The starting design was an 88-residue minibinder that laid its β-sheet across the strands and adjoining loops of cyclin-dependent kinases regulatory subunit 2 from Arabidopsis thaliana. All structures and binding effects here are model predictions, and experiments might show otherwise.

Target sequence: MGQIQYSDKYFDDTFEYRHVVLPPEVAKLLPKNRILSESEWRAIGVQQSRGWVHYAIHRPEPHIMLFRRPLNYQQEHQAQIAK

Starting design: GEVLKAEKTVKLPRELNADEMIELLIRLAKEVAPERGLKPTRYRRVATADGKFYLYGIFKDKDGRTMLVILSQLEPTTVKIWIYEIQQ

This is the structural model for those sequences.
Amino acid sequence: MGQIQYSDKYFDDTFEYRHVVLPPEVAKLLPKNRILSESEWRAIGVQQSRGWVHYAIHRPEPHIMLFRRPLNYQQEHQAQIAK
Amino acid sequence: GEVLKAEKTVKLPRELNADEMIELLIRLAKEVAPERGLKPTRYRRVATADGKFYLYGIFKDKDGRTMLVILSQLEPTTVKIWIYEIQQ
Repeated sequence: MGQIQYSDKYFDDTFEYRHVVLPPEVAKLLPKNRILSESEWRAIGVQQSRGWVHYAIHRPEPHIMLFRRPLNYQQEHQAQIAK
Repeated sequence: GEVLKAEKTVKLPRELNADEMIELLIRLAKEVAPERGLKPTRYRRVATADGKFYLYGIFKDKDGRTMLVILSQLEPTTVKIWIYEIQQ
């Protein structure tokens, strides 16, 4: 049974990024050449906190899913709630 | 959303170690798309999948666009680079 592997984060000035590596039996469940919504990638077993966006596809290695999230996501969300 | 802007396969004179591959990623990005003025961002991570070696780098072009640059080792002395523009 293969495990889903989660990379360390990497960053630019705006986003944090992560890639998630799917084992072959999970990768076969990916819709071909299509960005997944949060509910869709959770349904195939990807487990990560809120705010991550499947933002791009590298077609030669589609089983390496590419995610990013704004660096200040939790701060912006918390500020909106406090109002 | 991503749009492939460039790709190139490059033969190397010898097999490179991980640090040399990171240097190569930066050099090739600038050589393959010199008109874009690609600059690496503050952070980059090396990714390995399925026993293959992949480097994923986030770059900015001269206009501030986010560019995803991927370097893959196809053979010990053959690498391929892809440059994508990431849509906002």

The binder's I70, W82 and Y84 clustered around target H58, while its Y54 and Y56 covered a hydrophobic patch at target I64 and L66. Binder T41, Y43, R45, I58 and K60 met the target loop from D8 to D12. Each round began from the parent sequence, the best design up to that point.

## Round 1: E2L

Binder E2, in the first strand, rested against target A56 and I57 and hydrogen-bonded to the I57 backbone. Leucine was predicted to weaken binding and was not kept. It reached target H58 as well, but its side chain cannot hydrogen-bond, and binder G1 lost its backbone bond to target Y55. A looser strand edge may explain the result.

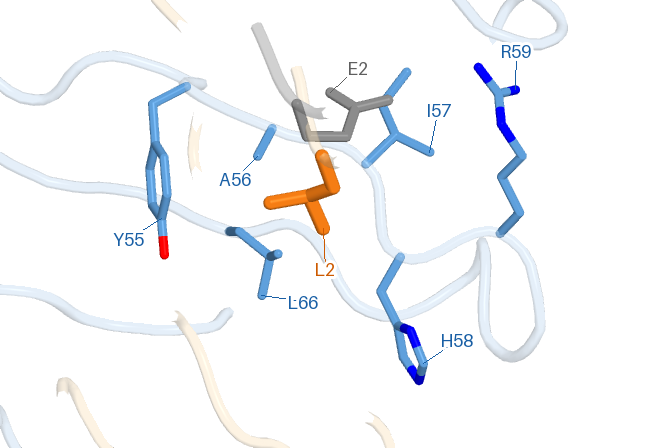
E2L near target A56, I57 and H58, with the old side chain gray, the new one orange and target residues blue. These views use one predicted model apiece and draw its polar contacts as dashes; the text goes by what most predictions agree on, which may be fewer bonds.

## Round 2: D50Y, Y54R and I86T

In the binder, loop residue D50 hydrogen-bonded to target H63, Y54 bonded to target E61 and touched I64, and I86 leaned on target Y55. The modelled interface deteriorated, so the parent sequence stayed. R54 formed a salt bridge with target E61, but Y50 and T86 only grazed the target. The new charge pair probably did not repay the lost contacts.

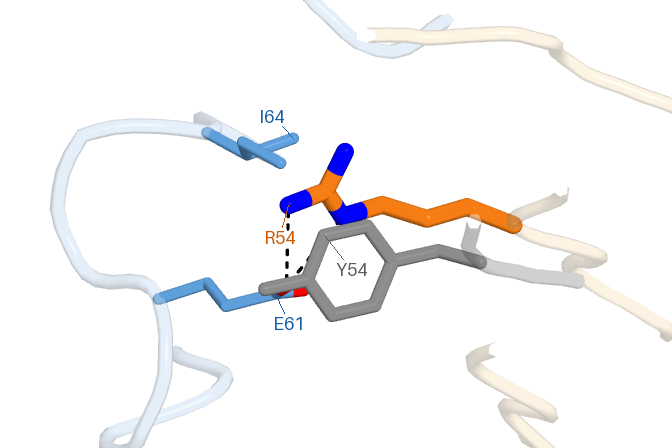
Y54R beside target E61 and I64.

## Round 3: R42H, D50Y and Y84Q

Binder R42 had no steady partner, D50 bonded to target H63, and Y84 both touched and hydrogen-bonded to target H58. Together the substitutions were expected to hurt and were dropped. H42 met target D13, Y50 reached target Q3, Q5 and V21, and Q84 turned to target I57 and R59. Losing the tyrosine ring at H58 is a plausible cause, though it was not isolated.

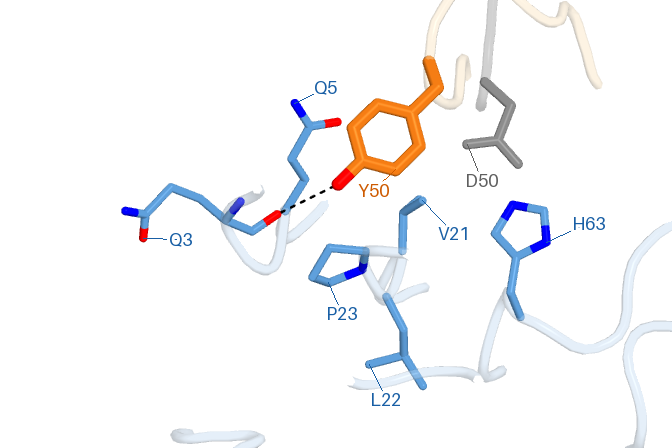
D50Y near target Q3, Q5, V21 and H63.

## Round 4: Y43I, L68F and I86L

Binder Y43 lay against target Y10 and F11, L68 skimmed target Y55 and L66, and I86 touched that same Y55. This set was predicted to be severely damaging and was discarded. The variant could not be placed reliably on the target, so its contacts offer no explanation.

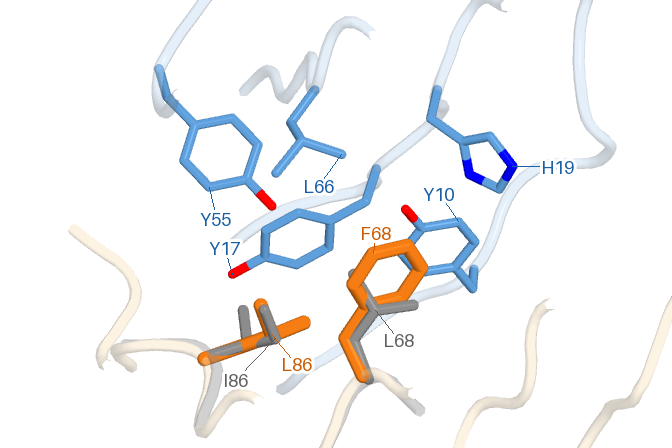
L68F and I86L with target Y10, Y17, H19, Y55 and L66, the old binder overlaid on the new pose.

## Round 5: R44I, A49V and D50T

Binder R44 brushed target Y10, A49 lightly touched target V21, H63 and I64, and D50 bonded to target H63. Binding was predicted to weaken slightly, leaving the parent sequence in place. The larger V49 settled against target V21, but I44 found no steady partner and T50 lost the H63 bond. That loss may have just outweighed the added hydrophobic contact.

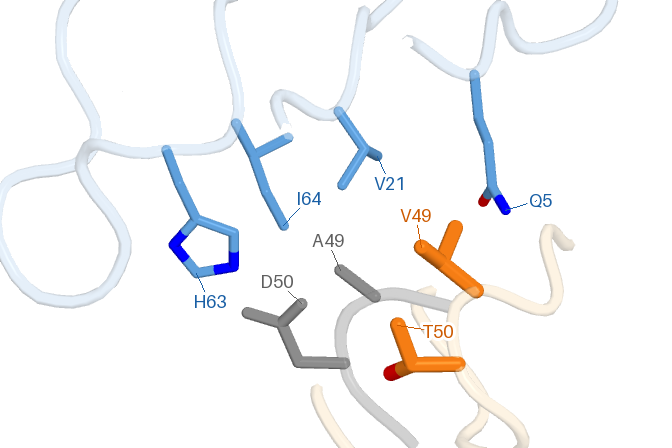
A49V and D50T near target Q5, V21, H63 and I64.

## Round 6: E2M and I70Q

Binder E2 met target A56 and I57, while I70, in the fourth strand, pressed against target H58. The modelled interface deteriorated sharply, and neither substitution was kept. The binder shifted, with M2 touching target A56 and L66, and Q70 hydrogen-bonding to target H58 and E61. Burying a polar amide may have cost more than those bonds returned, although the first strand also lost its bonds to the target backbone.

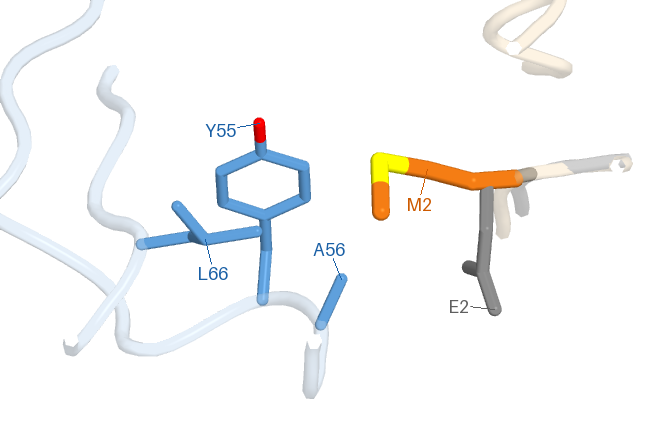
E2M near target Y55, A56 and L66, the old binder overlaid on the new pose.

## Round 7: I70T

Here binder I70, the neighbour of target H58, was changed alone. Threonine was predicted to weaken binding, so isoleucine stayed. T70 still touched H58 and even added a hydrogen bond to it. Together with round 6, this suggests that nonpolar bulk serves this position better than a polar partner for the histidine.

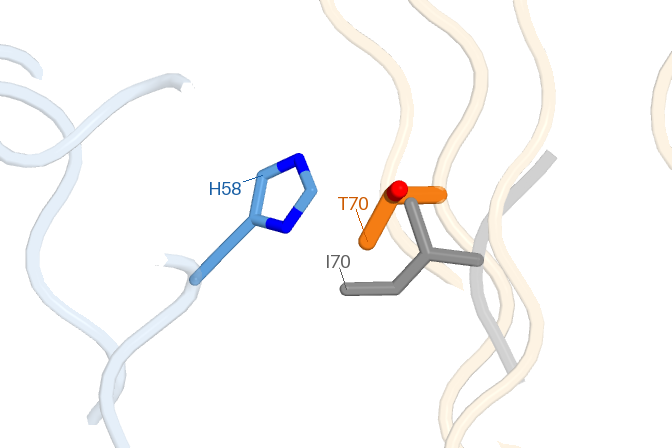
I70T beside target H58.

## Round 8: T41N and Y84S

Binder T41 bonded to the backbone of target F11 and touched D12, while Y84, in the fifth strand, engaged target H58. The pair was expected to hurt badly and was set aside. N41 kept the D12 contact without the backbone bond, and S84 made no lasting contact. Either loss could have mattered, though round 3 also fits a need for the ring at position 84.

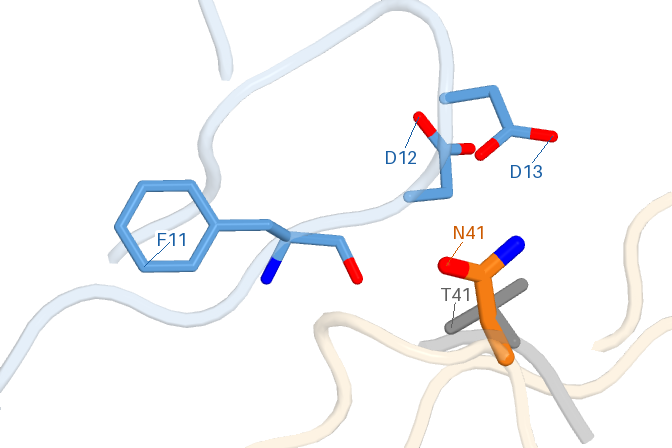
T41N near target F11, D12 and D13.

## Round 9: E2L and R42S

Binder E2 still lay along target A56 and I57, and loop residue R42 still lacked a steady partner. This combination was predicted to strengthen binding and became the parent sequence. L2 touched target A56, S42 hydrogen-bonded to the backbone of target F11, and nearby binder R44 gained a bond to the backbone of target K9. Since E2L alone had been unfavorable, the gain points to R42S. A small hydroxyl side chain probably let the two loops fit more closely.

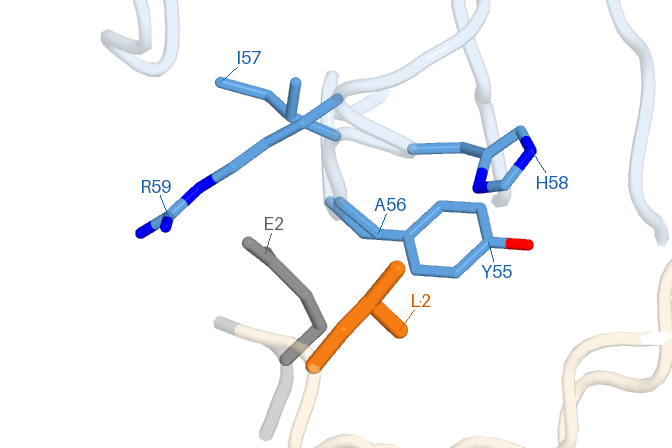
E2L alongside the target stretch from Y55 to R59.

## Round 10: I22K, Y56A and Q88N

Binder I22, in the helix, had no steady target contact. Binder Y56, in the third strand, by now bonded to target E61 as well as covering I64 and L66, and the binder's terminal Q88 grazed target R68. The modelled interface improved, and all three substitutions were carried forward.

Binder A56 met target Y10 and H19, N88 hydrogen-bonded to target R68, and K22 remained unengaged. Binder Y54 gained a backbone bond to target H19 and contact with V21. Removing a bulky ring may have let the sheet reseat, but no substitution can be credited alone.

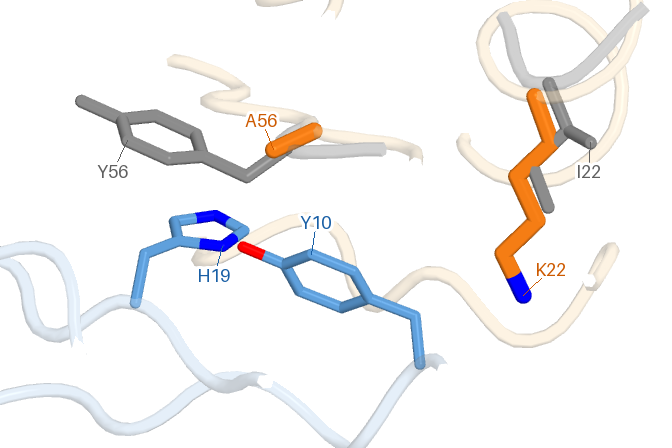
Y56A and I22K with target Y10 and H19, the old binder overlaid on the new pose.

## Round 11: V46M, A56T and W82Y

Binder V46 skimmed target S7, D8 and H19, binder A56 sat against target Y10 and H19, and W82 spanned target H58, P60 and E61. These substitutions were predicted to be highly damaging and were rejected. M46 made only faint contact, T56 hydrogen-bonded to target Y10 and H19, and the smaller Y82 no longer reached target E61. Binder T41 and Y54 lost their bonds to target F11 and H19, respectively. Crowding at position 56, reduced coverage at 82, or both may be responsible.

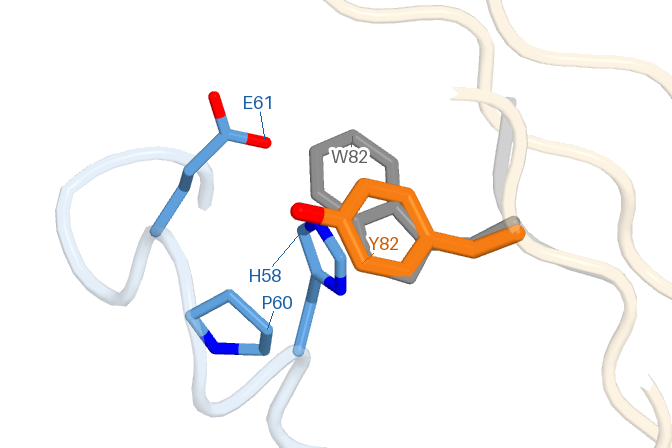
W82Y beside target H58, P60 and E61.

## Round 12: L2W and K60H

Binder L2 touched target A56, and K60 only brushed target D13. The change was expected to hurt, and the parent sequence was retained. W2 spread over target I35, Y55, A56 and I57 and bonded to the I57 backbone, while H60 stayed peripheral. These richer contacts do not explain the outcome.

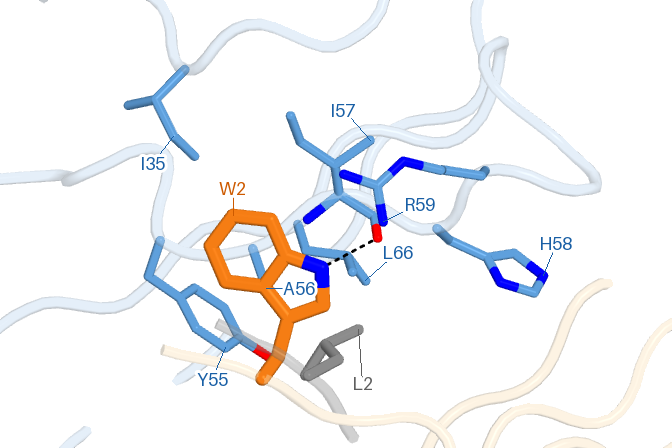
L2W near target I35, Y55, A56 and I57.

## Round 13: R45G

Binder R45, in the second strand, had originally formed a salt bridge with target D8 but no longer held any steady contact. Glycine was predicted to be slightly advantageous and entered the parent sequence. It lay just within reach of target S7, D8, Y10 and H19. Removing a long, unpaired charged side chain perhaps eased the approach to that surface.

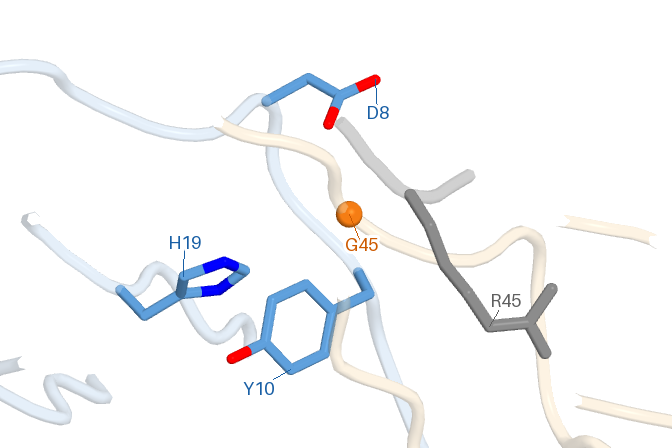
R45G near target D8, Y10 and H19.

## Round 14: M67F

Binder M67, in the fourth strand, had no lasting contact with the target. Phenylalanine was predicted to be tolerated, with no clear gain, and was not adopted. It did not engage the target either, which likely explains the indifference.

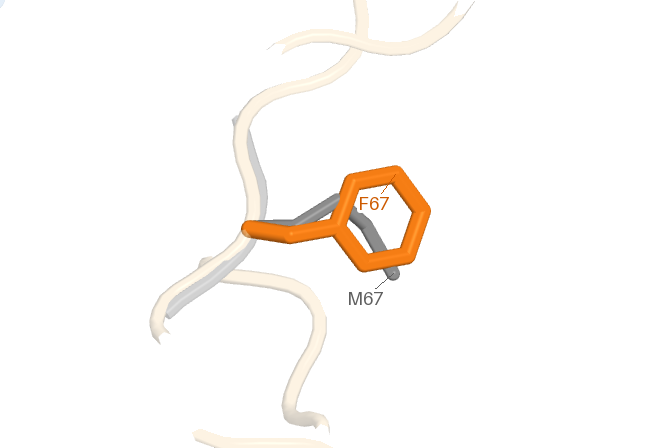
M67F, with no target residue close enough to be drawn.

## Round 15: R44P

Binder loop residue R44 made only glancing contact with target D8. Proline left predicted binding essentially unchanged, so the parent sequence kept arginine. P44 brushed target D8 and Y10, suggesting that neither side chain contributed much in this pose.

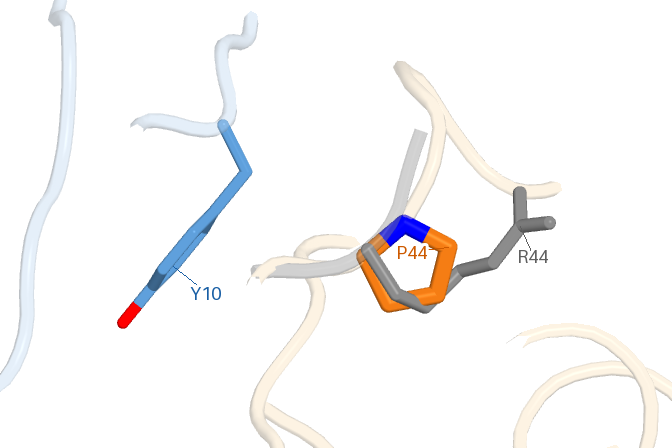
R44P beside target Y10.

## The resulting design

The best design came from round 13 and was predicted to bind far more strongly than the start. It carried E2L, I22K, R42S, R45G, Y56A and Q88N.

Final sequence: GLVLKAEKTVKLPRELNADEMKELLIRLAKEVAPERGLKPTSYRGVATADGKFYLAGIFKDKDGRTMLVILSQLEPTTVKIWIYEIQN

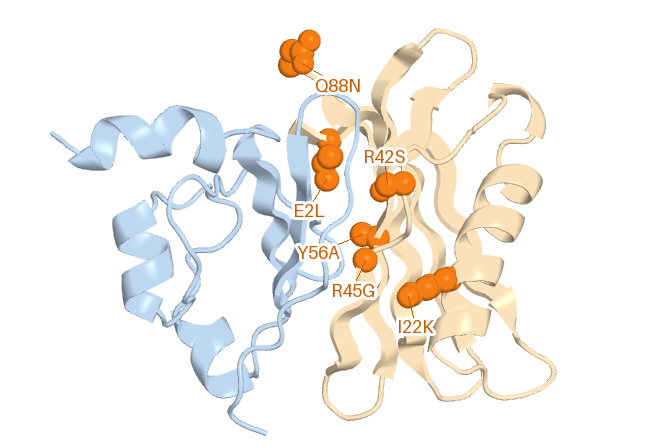
The whole final complex, with the target pale blue, the binder pale orange and side chains that differ from the start as orange spheres.

## What this target wants from a binder

The predictions favored a hydrophobic and aromatic cluster around target H58, made of binder I70, the broad ring of W82 and a hydrogen-bonding Y84. At the target's Y10 to D12 loop, they favored small hydroxyl residues, binder T41 and S42, bonding to the F11 backbone, with nonpolar binder I58 alongside. Across the sheet, the preferred design kept binder positions 45 and 56 small, while its Y54 covered target V21 and I64 and its S72 bonded to target E61.

The predictions argued against polar residues at binder position 70. Less certainly, because the substitutions came in groups, they also argued against shrinking binder W82 or Y84, replacing its T41 or enlarging its A56. Extra hydrogen bonds or added bulk at the rim were no guarantee of stronger predicted binding.